# Variants of a minibinder against an endoribonuclease

The target was an endoribonuclease that inhibits protein synthesis.

Target sequence: MENQLKHLNPEGLFKSPAFSQVVTTEGSGKTIYIGGQNAVNSKAELVGKGDLSLQTEQVMKNIEIALQAAGATFSDLVKLNINLVHGQDAMQGFAAAQKFLSNASKPPAVTVLFVAALGQPDYLLEIEAIAFVGK

Starting binder sequence: SEFFKGLKENLVSIKEMIENGFDFDHSRWLLKMVLRKLDKVEKDEDTGLTEDDYETMKELRKRAYELLDMADKLDKEDRRRKGLN

Predicted complex (target, then binder):
Amino acid sequence: MENQLKHLNPEGLFKSPAFSQVVTTEGSGKTIYIGGQNAVNSKAELVGKGDLSLQTEQVMKNIEIALQAAGATFSDLVKLNINLVHGQDAMQGFAAAQKFLSNASKPPAVTVLFVAALGQPDYLLEIEAIAFVGK
Amino acid sequence: SEFFKGLKENLVSIKEMIENGFDFDHSRWLLKMVLRKLDKVEKDEDTGLTEDDYETMKELRKRAYELLDMADKLDKEDRRRKGLN
């Protein structure tokens, strides 16, 4: 069964080891949309107040749970949208997220934004995701 | 191989990022990622690597360390020029 998810880094675009410039899906399968995740556990408790690395770890754990519920893994990611509160040291967040993403064979497409605020004042980041599982 | 070709292209793009004075911290992080990918392949795929592959990996590591040094030098010069501590 062929891989229906492809990662492209075409000539003319910056070629980063951290993300793919283009991800395509083709054929029948399940497209998975994961709502924005904040550093909140199942009891609605903030994890890692004031600590971007700990908050990112919780966000990635939440995304992992969402992927598993849909029958997917990090290798099935198509797109990540990463929103960081302005002023945060983004490298701490990227490093924490990479602990989860390094298990994927190829990285997804990624957008990173610095925003003025998120839905609660203590949230330092929010990540939404799209994945695809071919059948 | 397509894997090594991809890493060579990554290093070219990262070099341009460094030379244009874009985010030096990000550039260093990307270079370290290239190095980690080389380390992983050497550990996991040892039985499939040719002598030419090892020479390519040695060259890629050398290029990555040279770019790390360049990023550190230019970052220090840029911070001094801008009066940052």
């Amino acid at each position: 069964m062929e891989n229906q998810l492809k990662h492209l880094n075409p000539e003319g675009l910056f070629k980063s080891p951290a993300f793919s410039q283009v991800v395509t899906t083709e054929g029948s399968g399940k497209t998975i949309y994961i709502g924005g995740q904040n550093a909140v556990n199942s009891k609605a408790e903030l994890v890692g107040k004031g600590d971007l690395s700990l908050q990112t770890e919780q966000v990635m754990k939440n995304i992992e749970i969402a992927l598993q519920a849909a029958g997917a893994t990090f290798s099935d990611l198509v797109k990540l949208n990463i929103n960081l509160v302005h002023g945060q040291d983004a490298m701490q967040g990227f490093a924490a997220a990479q602990k989860f993403l390094s298990n994927a064979s190829k990285p997804p497409a990624v957008t990173v934004l610095f925003v003025a605020a998120l839905g609660q004042p203590d949230y330092l980041l929010e990540i939404e995701a799209i994945a695809f599982v071919g059948k | 191989s397509e894997f090594f070709k991809g890493l060579k292209e990554n290093l070219v793009s990262i070099k341009e990022m460094i030379e244009n004075g874009f985010d030096f911290d990000h550039s260093r992080w990307l270079l370290k990622m290239v190095l980690r990918k080389l380390d992983k392949v050497e550990k996991d795929e040892d039985t499939g690597l040719t002598e030419d592959d090892y020479e390519t990996m040695k060259e890629l590591r050398k290029r990555a360390y040279e770019l790390l040094d360049m990023a550190d030098k230019l970052d220090k010069e840029d911070r001094r020029r801008k009066g940052l501590n």

All structures and binding outcomes described here were computed, and none was measured in an assay.

## M33V/R36E

M33V/R36E changed two residues on binder helix 2. M33 had rested against target P17, A18 and Q98, while R36 had no stable target contact. There was reason to expect that the pair made binding stronger than in the starting design, and the variant became the running best.

V33 kept target P17 and Q98, E36 grazed Q98, and binder K40 gained a hydrogen bond to target N103. That bond may have contributed, but neither edit could be credited separately.

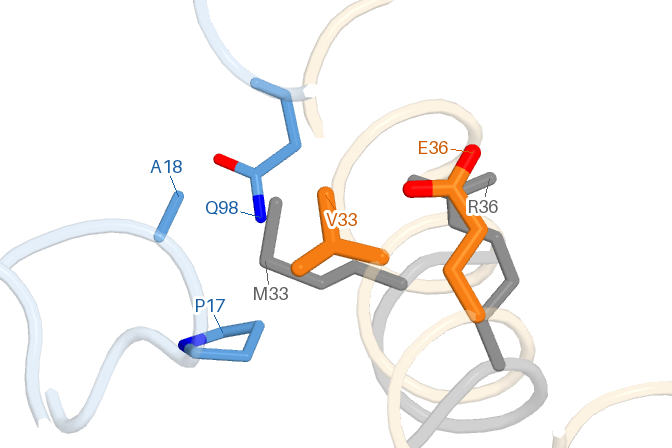
M33V/R36E with target P17, A18 and Q98, showing old side chains in gray, new ones in orange and target residues in blue. In every panel, a dashed line is a polar contact in that particular model; the description keeps to bonds found in a majority of the models.

## H26M

H26M replaced a helix 2 histidine that lay against target M91. Predicted binding under this edit was severely impaired, and the running best was retained. The binder could not be placed reliably on the target, so no new contacts could be read. A flexible methionine may have been a poor substitute for a flat ring.

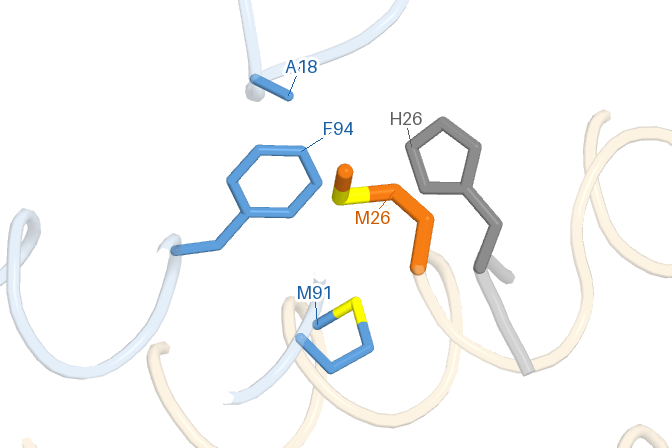
H26M with target A18, M91 and F94.

## S13Q

S13Q lengthened a helix 1 residue that touched target F14 and K15 and hydrogen-bonded to the K15 backbone. When it came to this edit, modelled binding got worse, and serine was kept. Q13 made the same contacts, including the hydrogen bond, so these did not explain the decline.

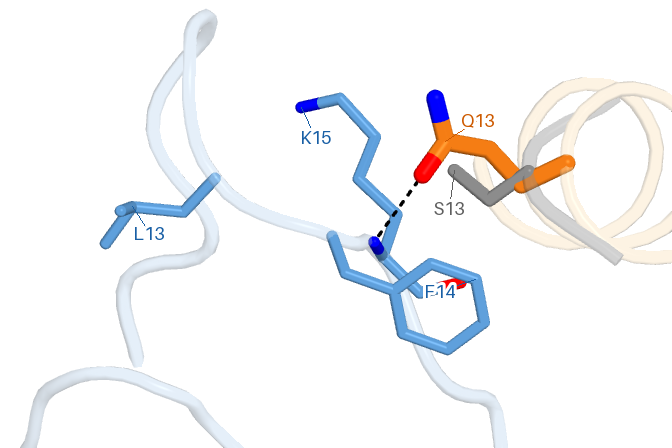
S13Q with target L13, F14 and K15.

## G6E/W29F

G6 on binder helix 1 had no lasting target contact, while W29 on helix 2 lay against target A18, M91 and F94. G6E/W29F in the binder was predicted to strengthen binding, and both edits were carried forward.

E6 formed a salt bridge with target K106. F29 kept the tryptophan's partners and added target A95 and Q98, and binder E36 gained a hydrogen bond to Q98. The new charge pair, a better fit of the smaller ring, or both could have accounted for the gain.

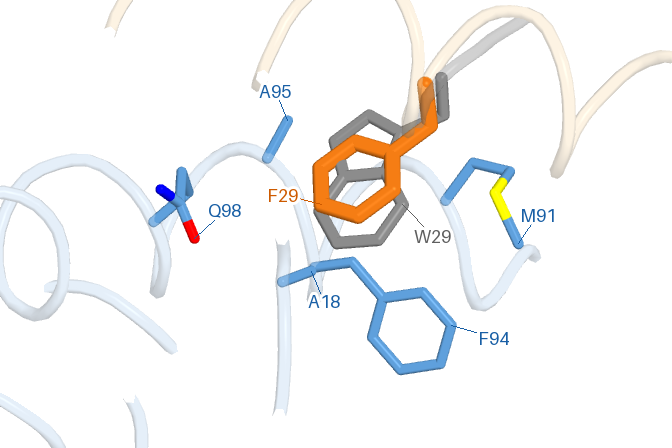
W29F with target A18, M91, F94, A95 and Q98.

## F29I

F29I removed the ring that sat among target A18, M91, F94, A95 and Q98. After this edit, the binder was expected to bind far more loosely, and F29 stayed. No dependable binding arrangement emerged. Since isoleucine is also hydrophobic, the site probably depended on the reach and flat face of an aromatic ring.

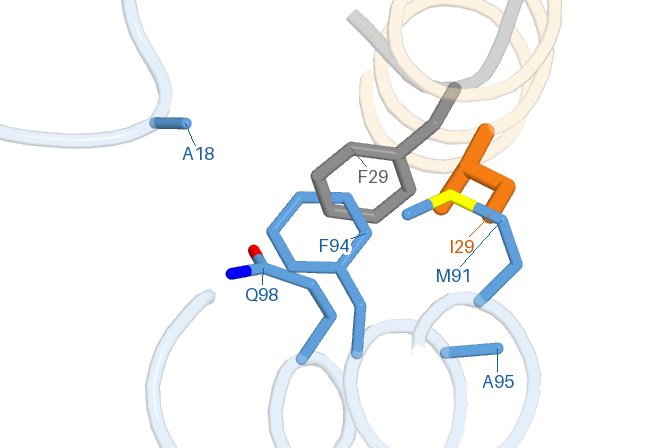
F29I with target A18, M91, F94, A95 and Q98.

## E9V

E9V replaced a helix 1 glutamate that lay along target K15 and formed a salt bridge with it, but also sat near the like charge of target E11. There was reason to expect that the edit made binding weaker, and it was dropped.

V9 still touched target K15, but the salt bridge was gone, as was the bond from binder S13 to the K15 backbone. These losses apparently outweighed any relief from repulsion.

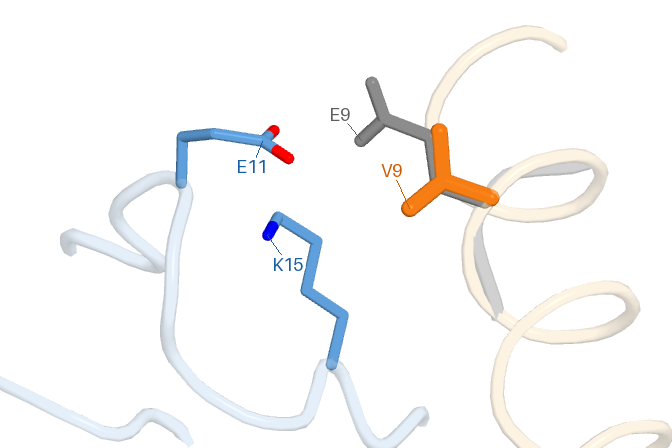
E9V with target E11 and K15.

## H26M/F29Y

H26M/F29Y altered two binder residues that shared target M91, with F29 also reaching target A18, F94, A95 and Q98. Computed binding under the pair was greatly impaired, and the running best stood. The complex was too uncertain to interpret. H26M had done similar damage alone, so the tolerance for tyrosine at position 29 remained unknown.

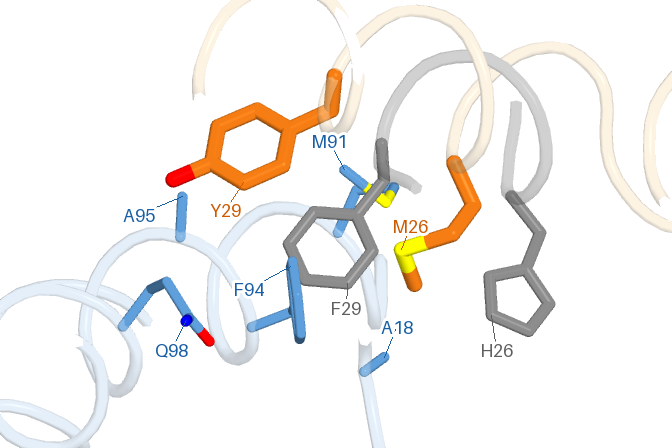
H26M/F29Y with target A18, M91, F94, A95 and Q98.

## N10T/K37I

N10T/K37I changed one residue on each of helices 1 and 2. Both had touched target P17 and hydrogen-bonded to the target backbone, N10 at K15 and K37 at P17. For this pair, predicted binding got much worse, and neither edit was kept.

The binder had no well-defined position on the target. Isoleucine cannot donate a side-chain hydrogen bond and threonine is shorter than asparagine, so either backbone bond might have been lost.

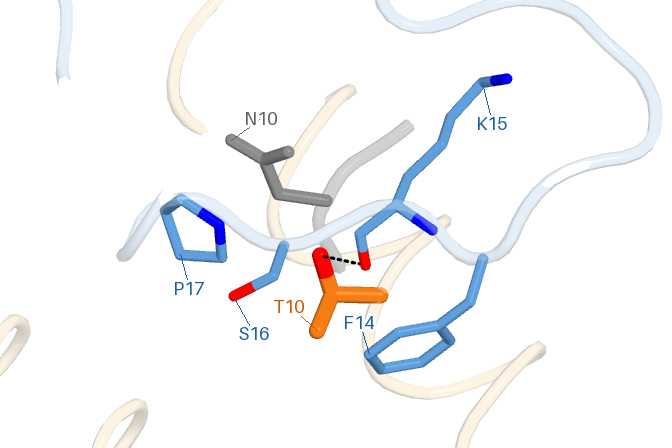
N10T with target F14, K15, S16 and P17.

## K40R

Binder K40, on helix 2, was by then hydrogen-bonded to the backbone of target S102. K40R in the binder left predicted binding about as it was, and was not adopted.

R40 made the same bond, suggesting that either long, basic side chain could serve. Binder E9 was also no longer close to target E11, without evident benefit.

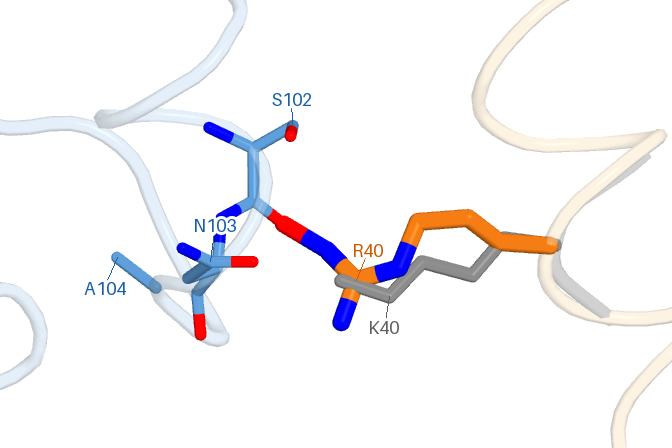
K40R with target S102, N103 and A104.

## N10Q/L30I

N10Q/L30I lengthened the asparagine that bonded to the target K15 backbone and touched P17, and reshaped a helix 2 leucine lying against target F14 and P17. After these edits, the binder was expected to bind more loosely, and both were discarded.

I30 kept the leucine's partners, while Q10 touched target K15, S16 and P17 without the backbone bond. Also lost were binder E9's salt bridge to target K15, binder I14's contact with target P17 and binder E36's bond to target Q98. The longer amide may have disturbed the fit, although L30I could have contributed.

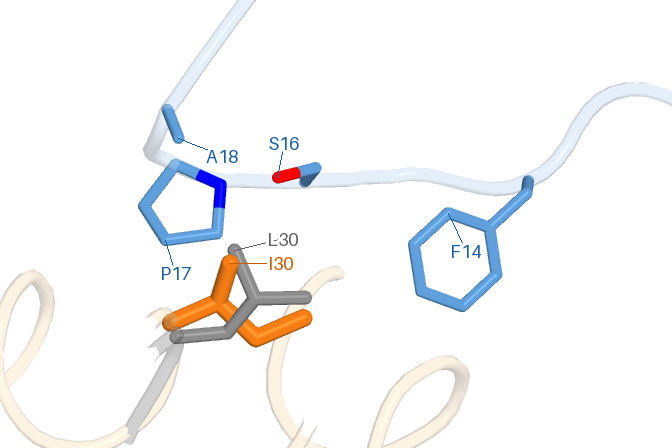
L30I with target F14, S16, P17 and A18.

## S13V/H26I

S13V/H26I introduced two branched, hydrophobic side chains. Binder S13 had touched target F14 and K15 and bonded to the K15 backbone, and binder H26 had touched target M91. There was reason to expect much weaker binding, and the running best was unchanged.

No trustworthy complex was obtained. Loss of the serine hydroxyl and loss of the histidine ring were both plausible causes.

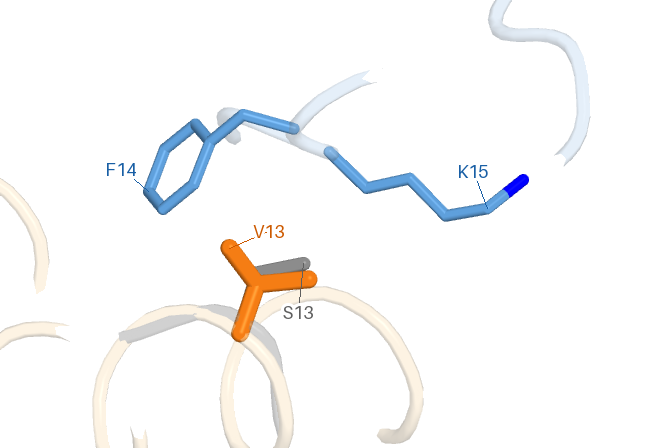
S13V with target F14 and K15, with the variant superimposed on the earlier design's pose.

## H26F

H26F exchanged the histidine beside target M91 for phenylalanine. Modelled binding under this edit was improved, and the variant became the running best.

F26 kept target M91 and added target F19 and F94. A nonpolar ring probably suited this patch of aromatic and methionine side chains. Given the H26M result, shape seemed to matter as well as hydrophobicity.

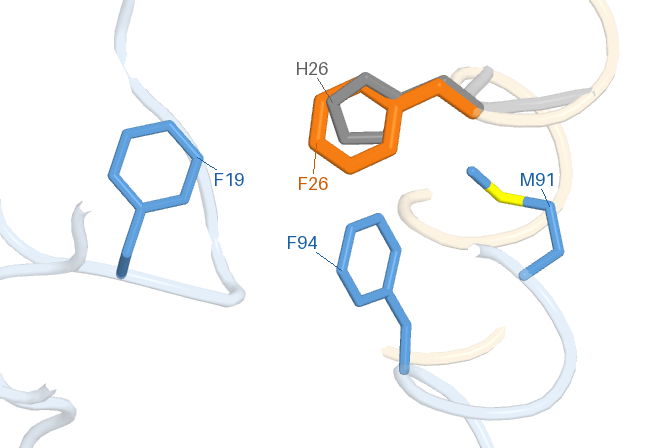
H26F with target F19, M91 and F94.

## F26A/E36I

F26A/E36I removed the ring lying against target F19, M91 and F94, and replaced a glutamate that by then only brushed target Q98 and S102. When it came to this pair, computed binding got far worse, and it was set aside.

A26 only grazed target M91, I36 only grazed target S102, and binder D25 lost its contact with M91. The missing ring was the likelier cause, although the edits were not separated.

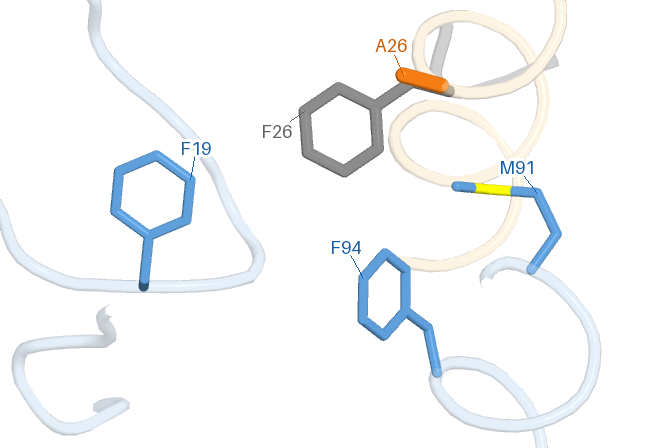
F26A with target F19, M91 and F94.

## F29V/K37W

In the running best, F29 touched target A18, F94 and Q98, while K37 lay against target P17 and bonded to its backbone. F29V/K37W in the binder was predicted to weaken binding sharply, and was not retained.

The binder's placement was too doubtful to assign contacts. The result resembled that of F29I, consistent with a need for a ring at position 29, but the bulky W37 might also have interfered.

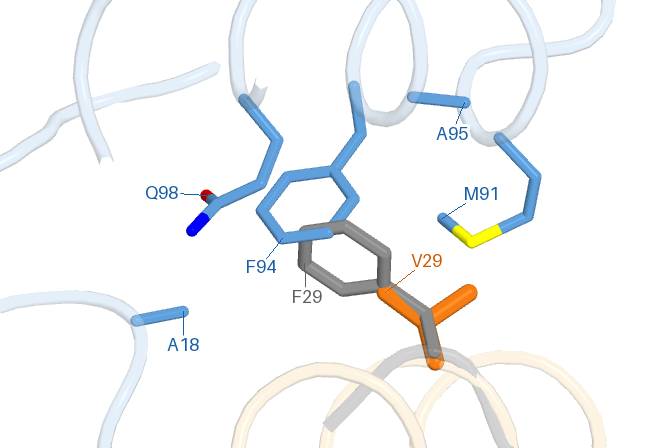
F29V with target A18, M91, F94, A95 and Q98.

## S13T/E36K

S13T/E36K added a methyl group to the serine that touched target F14 and K15 and bonded to the K15 backbone, and reversed a charge in light contact with target Q98 and S102. After these edits, the binder was expected to bind much more loosely, and the running best held.

T13 kept only target F14, and K36 just reached target S102. Branching may have turned the hydroxyl away from the target backbone, although an effect of the charge reversal could not be excluded.

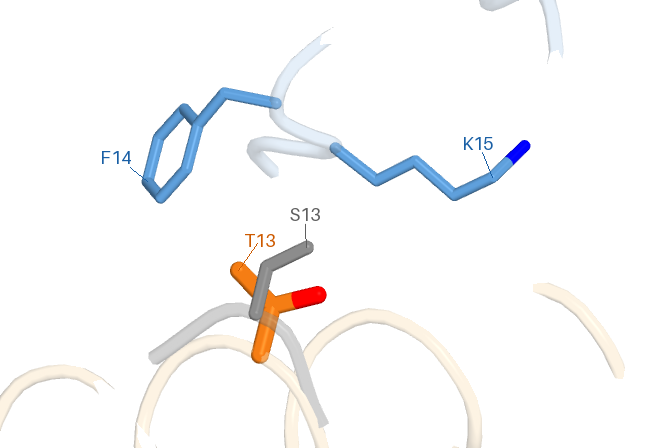
S13T with target F14 and K15.

## F26D

F26D put a short, acidic side chain in place of the ring contacting target F19, M91 and F94. Predicted binding under this edit was impaired, and F26 was kept.

D26 made only a glancing contact with target M91, so lost nonpolar packing was the likely cost. The contacts did not explain why this decline was milder than that of H26M.

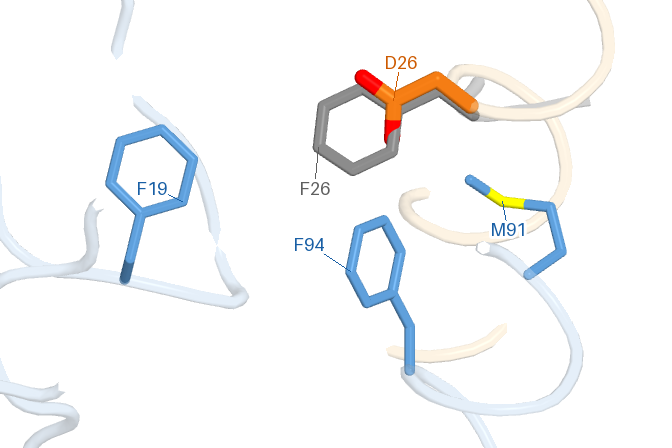
F26D with target F19, M91 and F94.

## G6E/H26F/W29F/M33V/R36E

The best design overall carried G6E/H26F/W29F/M33V/R36E. It was predicted to bind far better than the starting design, and its interface was modelled with confidence.

Final binder sequence: SEFFKELKENLVSIKEMIENGFDFDFSRFLLKVVLEKLDKVEKDEDTGLTEDDYETMKELRKRAYELLDMADKLDKEDRRRKGLN

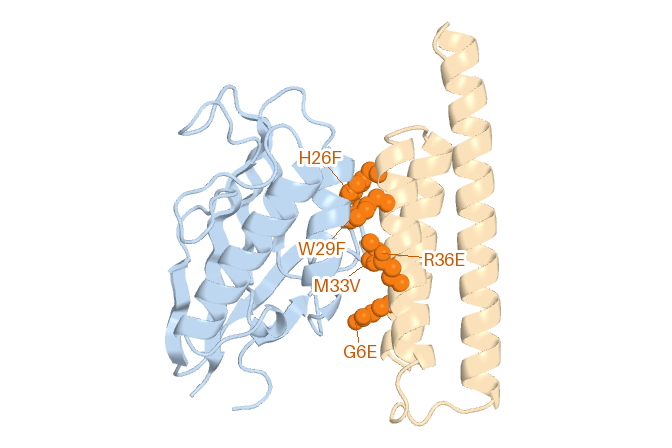
The final complex, with the target in pale blue, the binder in pale orange and the side chains changed by G6E/H26F/W29F/M33V/R36E as orange spheres.

The predictions favored aromatic rings at binder positions 26 and 29, facing the largely nonpolar surface of target A18, F19, M91 and F94. Phenylalanine occupied both in the best design, and every variant that put a side chain without a ring at either position fared worse.

Along the target loop from F14 to A18, they favored keeping binder N10, S13 and K37 as hydrogen-bond partners for the backbone, with nonpolar I14, M17, L30, V33 and V34 of the binder covering target F14 and P17. Acidic residues suited the nearby lysines: binder E9 paired with target K15, and binder E6 with target K106, although G6E was never assessed alone. Binder position 40 accepted lysine or arginine.

The predictions argued against removing either ring, replacing binder E9 with a nonpolar residue, or lengthening binder S13. On the weaker evidence of paired edits, they also disfavored branching at binder position 13, changing the side-chain length at 10, and placing a hydrophobic residue at 37.